The target is an ABM domain-containing protein. The site covered by the binder, an antibody Fv, spans a helical surface, neighbouring strands and the loops around them.

Target sequence: MSATRFEVVATYTTLIGREADVLENLRALAEASRKEPGNLRYEYFQGVEDHSRIVILETYRTSEDFDAHRQTPHFQRIGAETIIPILESRTVSTFESHAD

Starting Fv: VH: EVQLVQSGAEVKKPGESLKISCKGSGYTFTDYDIGWVRQMPGKGLEWMGIIFLEYNVIRYSPSFQGQVTISADKSISTAYLQWSSLKASDTAMYYCARTKKRIGADYALDYWGQGTLVTVSS VL: QSVLTQPPSVSGAPGQRVTISCTGSSSLSEHEFVGHWYQQLPGTAPKLLIYGNNNRPSGVPDRFSGSKSGTSASLAITGLQSEDEADYYCQSFDLNRIRIVFGGGTKLTVL

Backbone model:
């Protein structure tokens, strides 16, 4: 088997009027997340037709690296403490992919 | 010492309004959030909702959306739970509890008020 | 359909070990699940017993321990004592629905 990677697709629906706050905090969260040794990608996108919709694409070497991401100070402080309370909802989908 | 002190027991009639309070002391009130929990006689704990004090965001459990109002007055470190029109089925013990979205504690309810017994009967 | 499911009751003899399960529904994120536990003695407010899956607050004896597996949590009590007779609740935060969820509670009887 060739090397596998662990992919994460998170979809946020923000509270009305909180879109800019979420995006500003995502900038800081993305910057810190990209420094994690197991993170290979962290990108985020806002819906053109619905500004409350934000999609985050994350790639990790392993699922254990995603578990470690959740334990980081930046995830806890920015993600859990700041972003989550100003979302209406979110979903997270995960799957494995092949690097080669 | 961290304390959450709730207002005293209430005996009310159906249709009456009620506002109960939860005052925090011994900590910086706005560094934490306040949640409300109902416990009907002989039953388990039911999550009612939370006020996220930093952003003034209020979230209700679906069962309680439109049934109660959660609010706070930060200047006196006090959270509130209120009904515009009580029903007999609102008879229960009501707890406030503080929670912190800190590393490793992901919304644990670390300190609880003593409870406010609300009795609604004709 | 409960998000967190606990057995209604468990029992044990003094000195024995008991475990209380807390099974999360598939709606919870297995990679983000964190379980907390509360003890409610008769006539009292609940008290935080275990947080962050396996951490004890100050003053909780080390005979209480917690663990997680996927979206499930487990509370273990060793050296069972009569004063442990109480109701026990698990709790987590549903990150997808942005709300706290409780298990239904487990009554522990010490025989």
């Amino acid at each position: 088997m060739s090397a596998t990677r662990f992919e994460v697709v998170a979809t946020y629906t923000t509270l009305i009027g909180r879109e800019a706050d979420v995006l500003e905090n995502l900038r800081a969260l993305a910057e810190a997340s990209r420094k994690e040794p197991g993170n290979l990608r962290y990108e985020y996108f806002q819906g053109v037709e619905d500004h409350s919709r934000i999609v985050i694409l994350e790639t990790y070497r392993t699922s254990e690296d995603f578990d470690a991401h959740r334990q980081t100070p930046h995830f806890q402080r920015i993600g859990a403490e700041t972003i989550i309370p100003i979302l209406e909802s979110r979903t997270v989908s995960t799957f494995e992919s092949h690097a080669d | 010492e961290v304390q959450l002190v709730q207002s005293g027991a209430e005996v009310k009639k159906p249709g009456e309004s009620l506002k109960i309070s939860c005052k925090g002391s011994g900590y910086t009130f706005t560094d934490y959030d306040i949640g409300w929990v109902r416990q009907m006689p002989g039953k388990g704990l039911e999550w009612m909702g939370i006020i996220f004090l930093e952003y003034n965001v209020i979230r209700y459990s679906p069962s309680f959306q439109g049934q109660v109002t959660i609010s706070a007055d930060k200047s006196i470190s006090t959270a509130y739970l209120q009904w515009s029109s009580l029903k007999a089925s609102d008879t229960a013990m009501y707890y406030c509890a503080r929670t912190k979205k800190r590393i490793g504690a992901d919304y644990a309810l670390d300190y609880w008020g003593q409870g406010t017994l609300v009795t609604v009967s004709s | 359909q409960s998000v967190l499911t606990q057995p209604p009751s468990v029992s044990g003899a003094p000195g024995q070990r008991v475990t209380i399960s807390c099974t999360g529904s598939s709606s919870l994120s297995e990679h983000e699940f964190v379980g907390h536990w509360y003890q409610q003695l008769p006539g009292t407010a609940p008290k935080l017993l275990i947080y962050g899956n396996n951490n004890r607050p100050s003053g909780v004896p080390d005979r209480f321990s917690g663990s997680k597996s996927g979206t499930s949590a487990s509370l273990a009590i060793t050296g069972l004592q009569s004063e442990d007779e109480a109701d026990y609740y698990c709790q987590s935060f549903d990150l997808n629905r942005i709300r706290i969820v409780f298990g239904g509670g487990t009554k522990l009887t010490v025989l």

The helical part of the site includes Arg70, Gln76, Glu81 and Ile84. A loop through Pro85 and Ile86, near Leu15, leads into the strand bearing Leu87 and Arg90. Numbering is sequential along each chain; binder residues are labelled VH or VL, and unlabelled residues belong to the target. All structures and binding effects described here are computed predictions, not experimental findings. Each trial mutates the parent, meaning the best design so far.

## Trial 1: VH Arg59

This trial puts phenylalanine in place of VH Arg59, which hydrogen-bonds to the backbone of Leu87. Predicted affinity decreases sharply. The variant cannot be placed reliably on the target, possibly because phenylalanine has no side-chain donor for that bond.

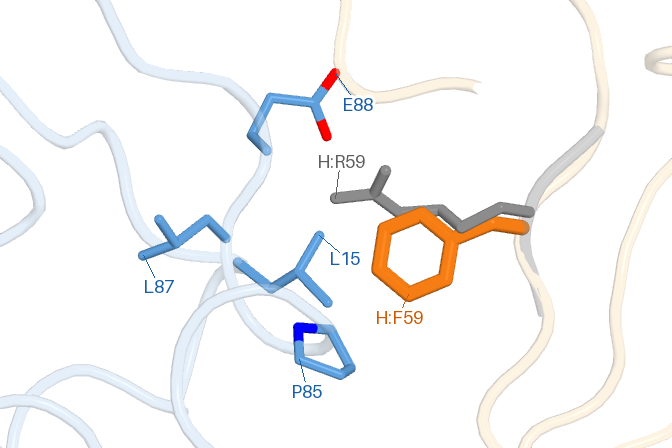
Phenylalanine (orange) in place of VH Arg59 (gray), overlaid on the parent's pose, with target Leu87 and Glu88 in blue. In every panel, a dashed line is a polar contact in that particular model; only those that persist from model to model count as bonds in the text.

## Trial 2: VL Glu32

VL Glu32 lies against Arg70 and forms a salt bridge with Arg90. Threonine in its place is expected to reduce affinity greatly. No dependable binding geometry emerges; a short, neutral side chain probably complements the two arginines poorly.

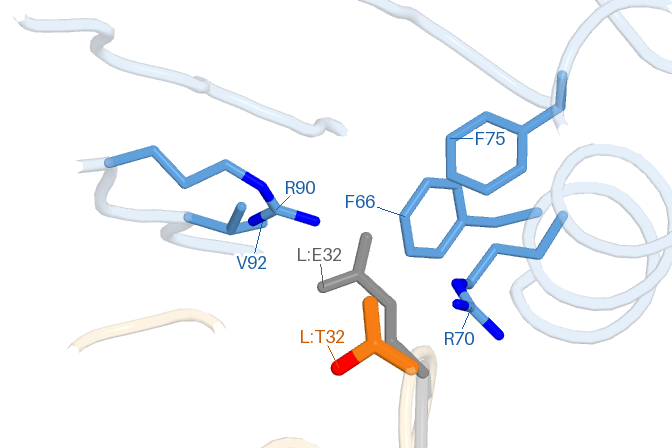
Threonine in place of VL Glu32, overlaid on the parent's pose near Arg70 and Arg90.

## Trial 3: VH Tyr55

Glutamine is tried in place of VH Tyr55, which rests on Thr82 and Ile86. The predicted effect is strongly positive, and the variant becomes the parent. Glutamine contacts Pro85 and Ile86 and hydrogen-bonds to the Glu81 backbone. It likely suits this loop by satisfying a backbone polar group while still covering nonpolar surface.

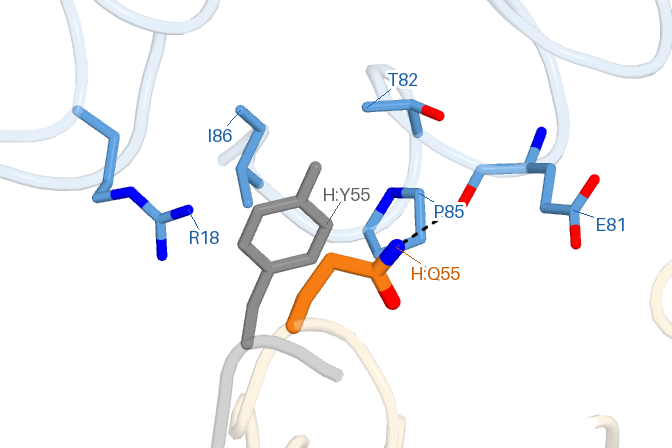
Glutamine in place of VH Tyr55, with Glu81, Thr82, Pro85 and Ile86.

## Trial 4: VL Glu32

In this parent, VL Glu32 forms salt bridges with both Arg70 and Arg90. With tryptophan in its place, predicted affinity decreases. The ring lies against Phe66, Arg70 and Val92, while VL His31 loses contact with Phe6. The added packing apparently cannot make up for the lost charge pairing.

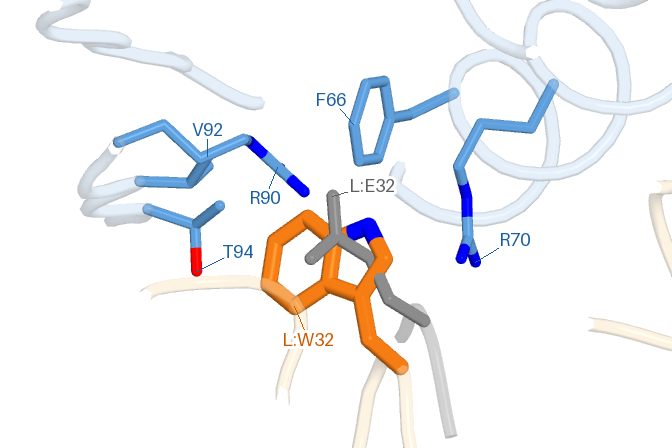
Tryptophan in place of VL Glu32, with Phe66, Arg70, Arg90 and Val92.

## Trial 5: VH Arg59

The mutation is glutamate in place of VH Arg59, which now bonds to the backbones of Leu87 and Glu88. The predicted effect is strongly negative. The modelled complex is too uncertain to assign contacts, but glutamate, like phenylalanine, cannot donate to backbone carbonyls, suggesting that this strand calls for a donor.

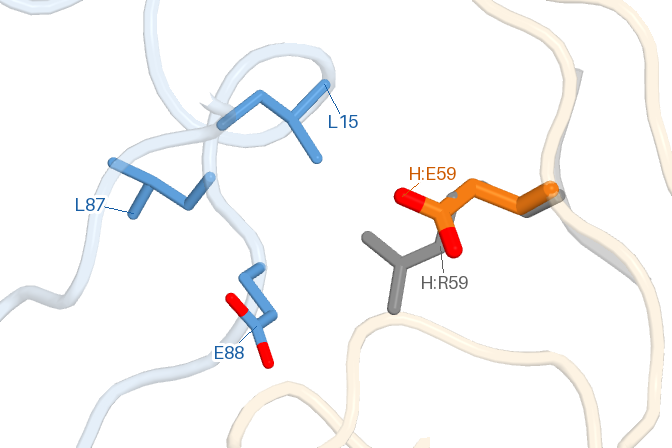
Glutamate in place of VH Arg59, with Leu15, Leu87 and Glu88.

## Trial 6: VH Val57

VH Val57 sits against Leu15. Leucine in its place is expected to reduce affinity substantially. It keeps that contact and also reaches Pro85 and Ile86, but VH Gln55 loses its own contact with Ile86. The larger side chain may be crowding its neighbour off the loop.

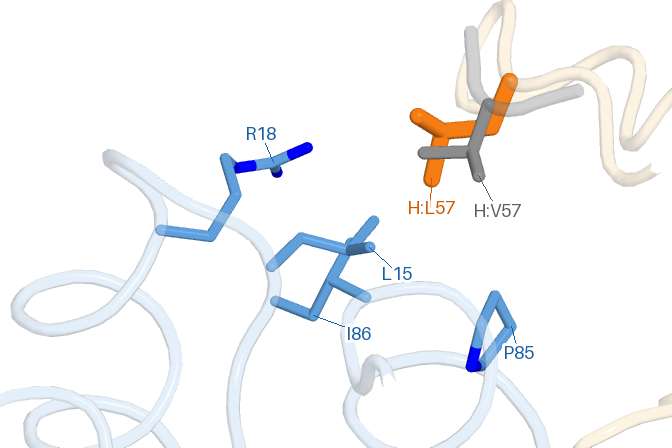
Leucine in place of VH Val57, with Leu15, Pro85 and Ile86.

## Trial 7: VL Leu95

Phenylalanine goes in place of VL Leu95, which touches Ile84 and bonds through its backbone to Arg90. Predicted affinity increases, and the mutation is carried forward. Both interactions persist, the new residue also packs against Arg90, and VL Phe93 gains contact with Ile84. A broad ring plausibly covers Ile84 and the arginine's hydrocarbon stem more fully.

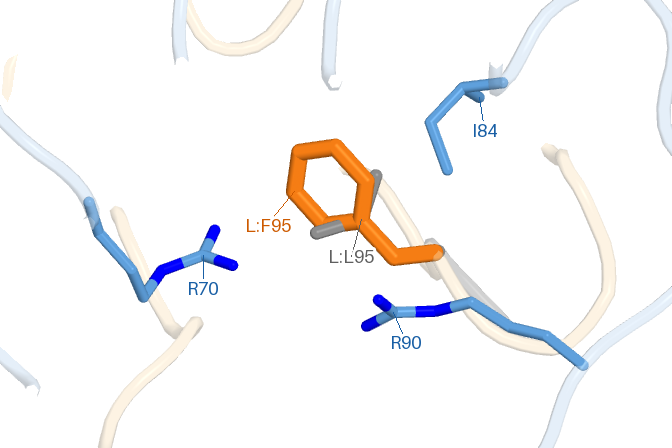
Phenylalanine in place of VL Leu95, with Arg70, Ile84 and Arg90.

## Trial 8: VH Arg102

VH Arg102 only grazes Glu81 in the parent. Glycine in its place is expected to enhance affinity, and is retained. Its backbone hydrogen-bonds to Glu81, while VH Tyr107 gains packing against Ala80 and VL Ile98 against Leu87. Shedding a bulky, little-used side chain may let the loop settle closer.

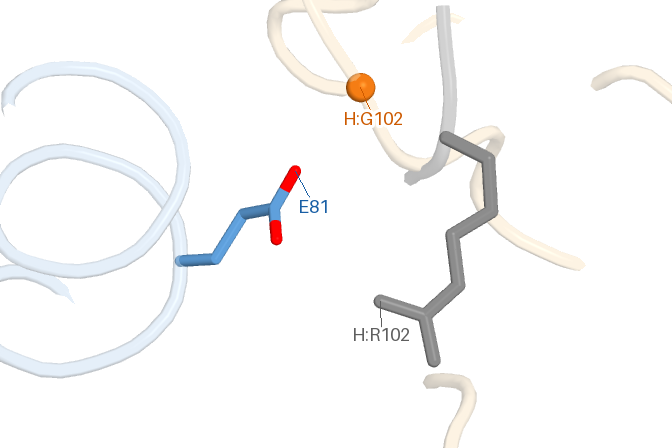
Glycine in place of VH Arg102, with Glu81.

## Trial 9: VL Asn96

Serine is tested in place of VL Asn96, which meets Arg90 through a backbone-to-backbone hydrogen bond, a side-chain bond and packing. Predicted affinity is essentially unchanged, so the parent stands. Serine preserves the backbone pairing, probably the main contribution here, and its side chain bonds to the Arg90 backbone.

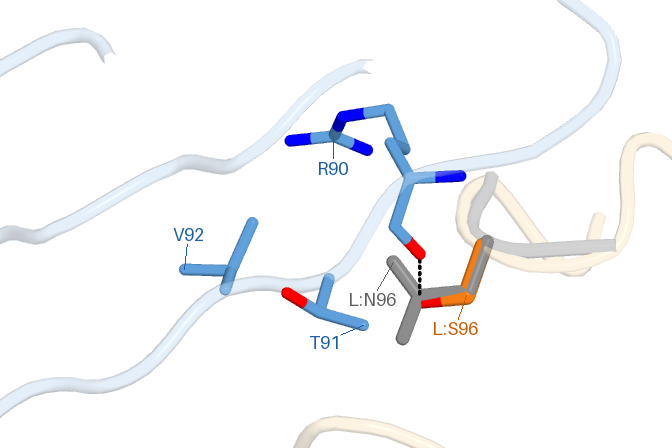
Serine in place of VL Asn96, with Arg90, Thr91 and Val92.

## Trial 10: VH Lys101

This variant has glycine in place of VH Lys101, which leans on Glu81. The predicted effect is negative. Glycine scarcely reaches Ala80 and Glu81, the VH Gly102 hydrogen bond disappears, and VH Tyr107 loses its packing against Ala80. Glu81 gains a salt bridge with VH Lys100 but also lies near the like-charged VH Glu54. Consecutive glycines may leave the loop too flexible.

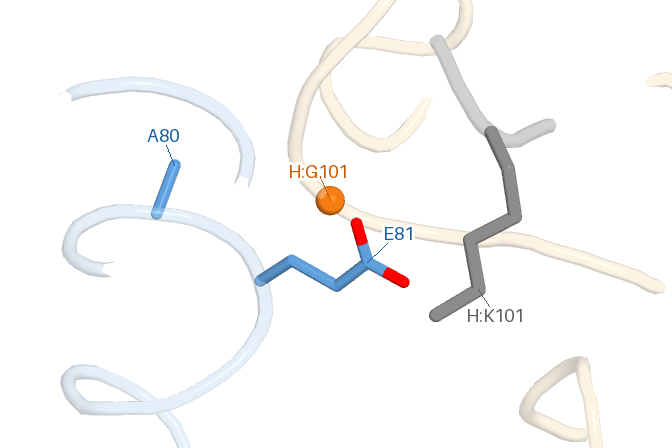
Glycine in place of VH Lys101 near Ala80 and Glu81, with the parent overlaid on the variant's pose.

## Trial 11: VL His31

VL His31 touches Phe6 and Phe66, hydrogen-bonds to Asp67 and bonds through its backbone to Arg70. Asparagine in its place has a neutral predicted effect and is not adopted. It trades these interactions for a hydrogen bond to Thr94; the contacts do not explain why this costs so little.

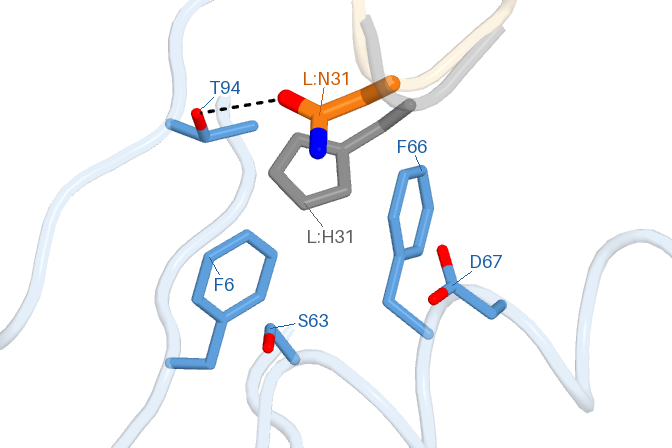
Asparagine in place of VL His31, with Phe6, Phe66, Asp67 and Thr94.

## Trial 12: VL Asn96

Glutamine is introduced in place of VL Asn96, the partner of Arg90. Affinity is expected to stay about the same, and the parent is kept. Glutamine additionally touches Thr91 and bonds to the Val92 backbone, and VL Glu32 gains contact with Val92. The backbone pairing with Arg90 again survives and seems to matter more than these additions.

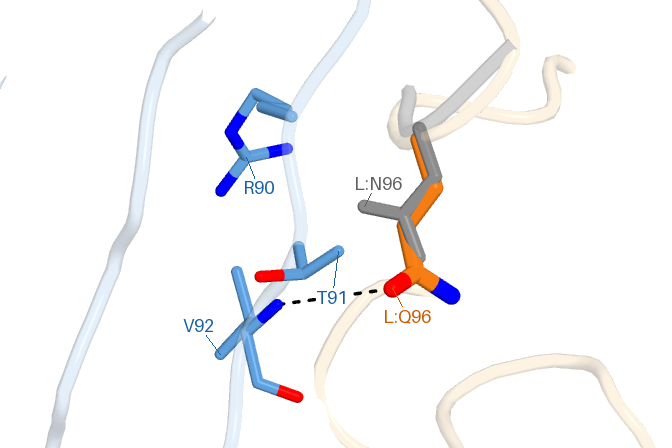
Glutamine in place of VL Asn96, with Arg90, Thr91 and Val92.

## Trial 13: VH Lys101

Here arginine stands in place of VH Lys101, which contacts Glu81. Predicted affinity holds level, and lysine stays. Arginine maintains the contact, although it approaches the like charge of Arg77. Either long side chain may support the loop in a way glycine cannot.

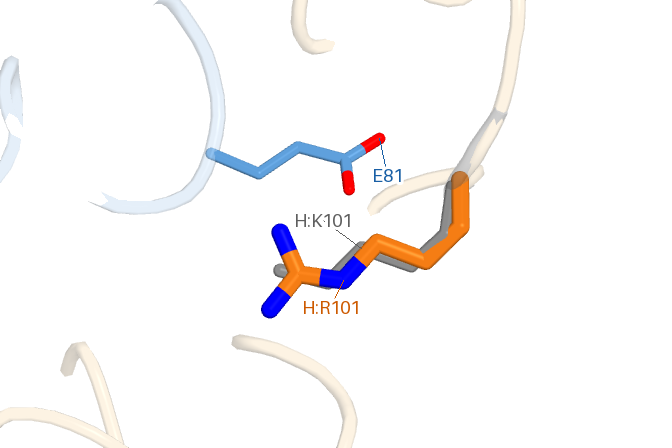
Arginine in place of VH Lys101, with Glu81.

## Trial 14: VH Glu54

Arginine in place of VH Glu54 reverses the charge of a residue salt-bridged to Arg77. The predicted effect is neutral, leaving the parent as it is. The arginine finds no stable partner on the target, suggesting that the original bridge contributes little overall.

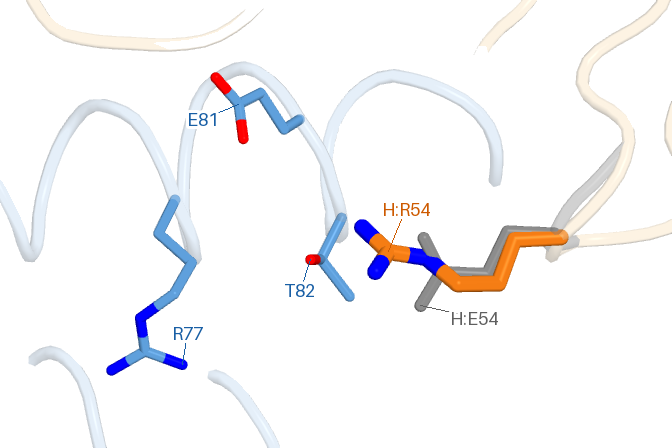
Arginine in place of VH Glu54, with Arg77, Glu81 and Thr82.

## Trial 15: VH Ile103

VH Ile103 lies across Gln71, Thr72, Pro73 and Gln76. Aspartate in its place leaves predicted affinity much the same and is not retained. It makes no lasting contact, but the VH Gly104 backbone gains a hydrogen bond to Gln76, which may offset the lost packing.

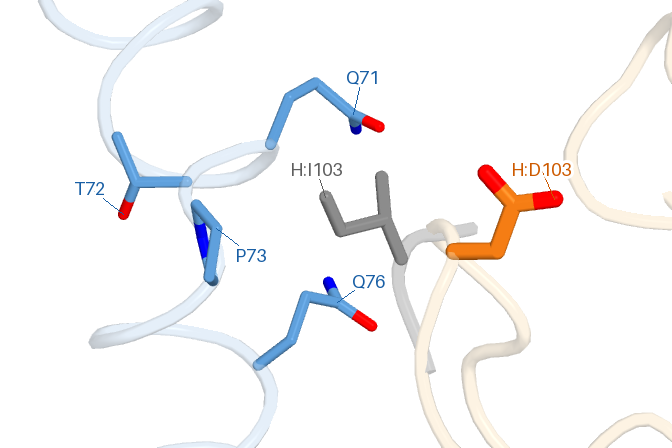
Aspartate in place of VH Ile103, with Gln71, Thr72, Pro73 and Gln76.

## Trial 16: VH Ile103

Leucine is tried in place of VH Ile103, on the same patch from Gln71 to Gln76. No appreciable change in affinity is predicted, and isoleucine remains. Leucine touches only Pro73 and Gln76, so close coverage of this largely polar patch appears dispensable.

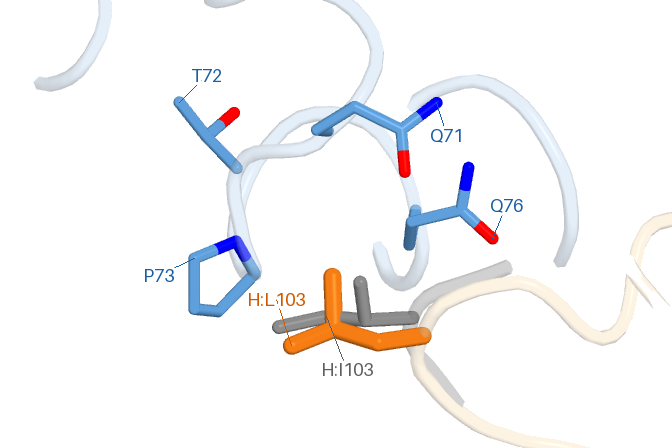
Leucine in place of VH Ile103, with Gln71, Thr72, Pro73 and Gln76.

## The resulting design and the target's preferences

The best design carries glutamine in place of VH Tyr55, glycine in place of VH Arg102 and phenylalanine in place of VL Leu95. Its predicted affinity is far above that of the starting Fv, and its interface is modelled with confidence.

Final Fv: VH: EVQLVQSGAEVKKPGESLKISCKGSGYTFTDYDIGWVRQMPGKGLEWMGIIFLEQNVIRYSPSFQGQVTISADKSISTAYLQWSSLKASDTAMYYCARTKKGIGADYALDYWGQGTLVTVSS VL: QSVLTQPPSVSGAPGQRVTISCTGSSSLSEHEFVGHWYQQLPGTAPKLLIYGNNNRPSGVPDRFSGSKSGTSASLAITGLQSEDEADYYCQSFDFNRIRIVFGGGTKLTVL

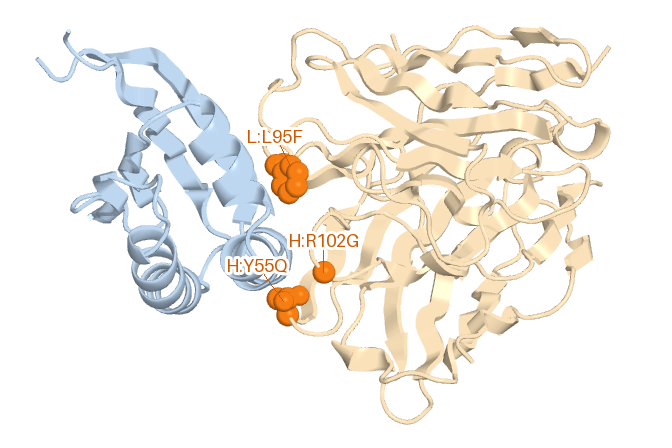
The final complex, with the target pale blue, the binder pale orange and side chains that differ from the start as orange spheres.

The predictions favor two polar anchors: arginine at VH 59, donating hydrogen bonds to the backbone of Leu87 and Glu88, and glutamate at VL 32, pairing with Arg70 and Arg90. Around Leu15, Pro85 and Ile86, they favor a slender hydrogen-bonding glutamine at VH 55 beside a compact valine at VH 57. Ile84 is best served by an aromatic ring at VL 95, supported by VL Phe93 and VL Ile98, and Glu81 by a long basic side chain at VH 101 followed by glycine.

VH 54, VH 103, VL 31 and VL 96 tolerate the mutations tried, with VL 96 keeping its backbone pairing to Arg90 throughout. The changes to avoid, on these predictions, are removing either anchor, enlarging VH 57 and stripping the side chain from VH 101, even when the mutation brings new contacts.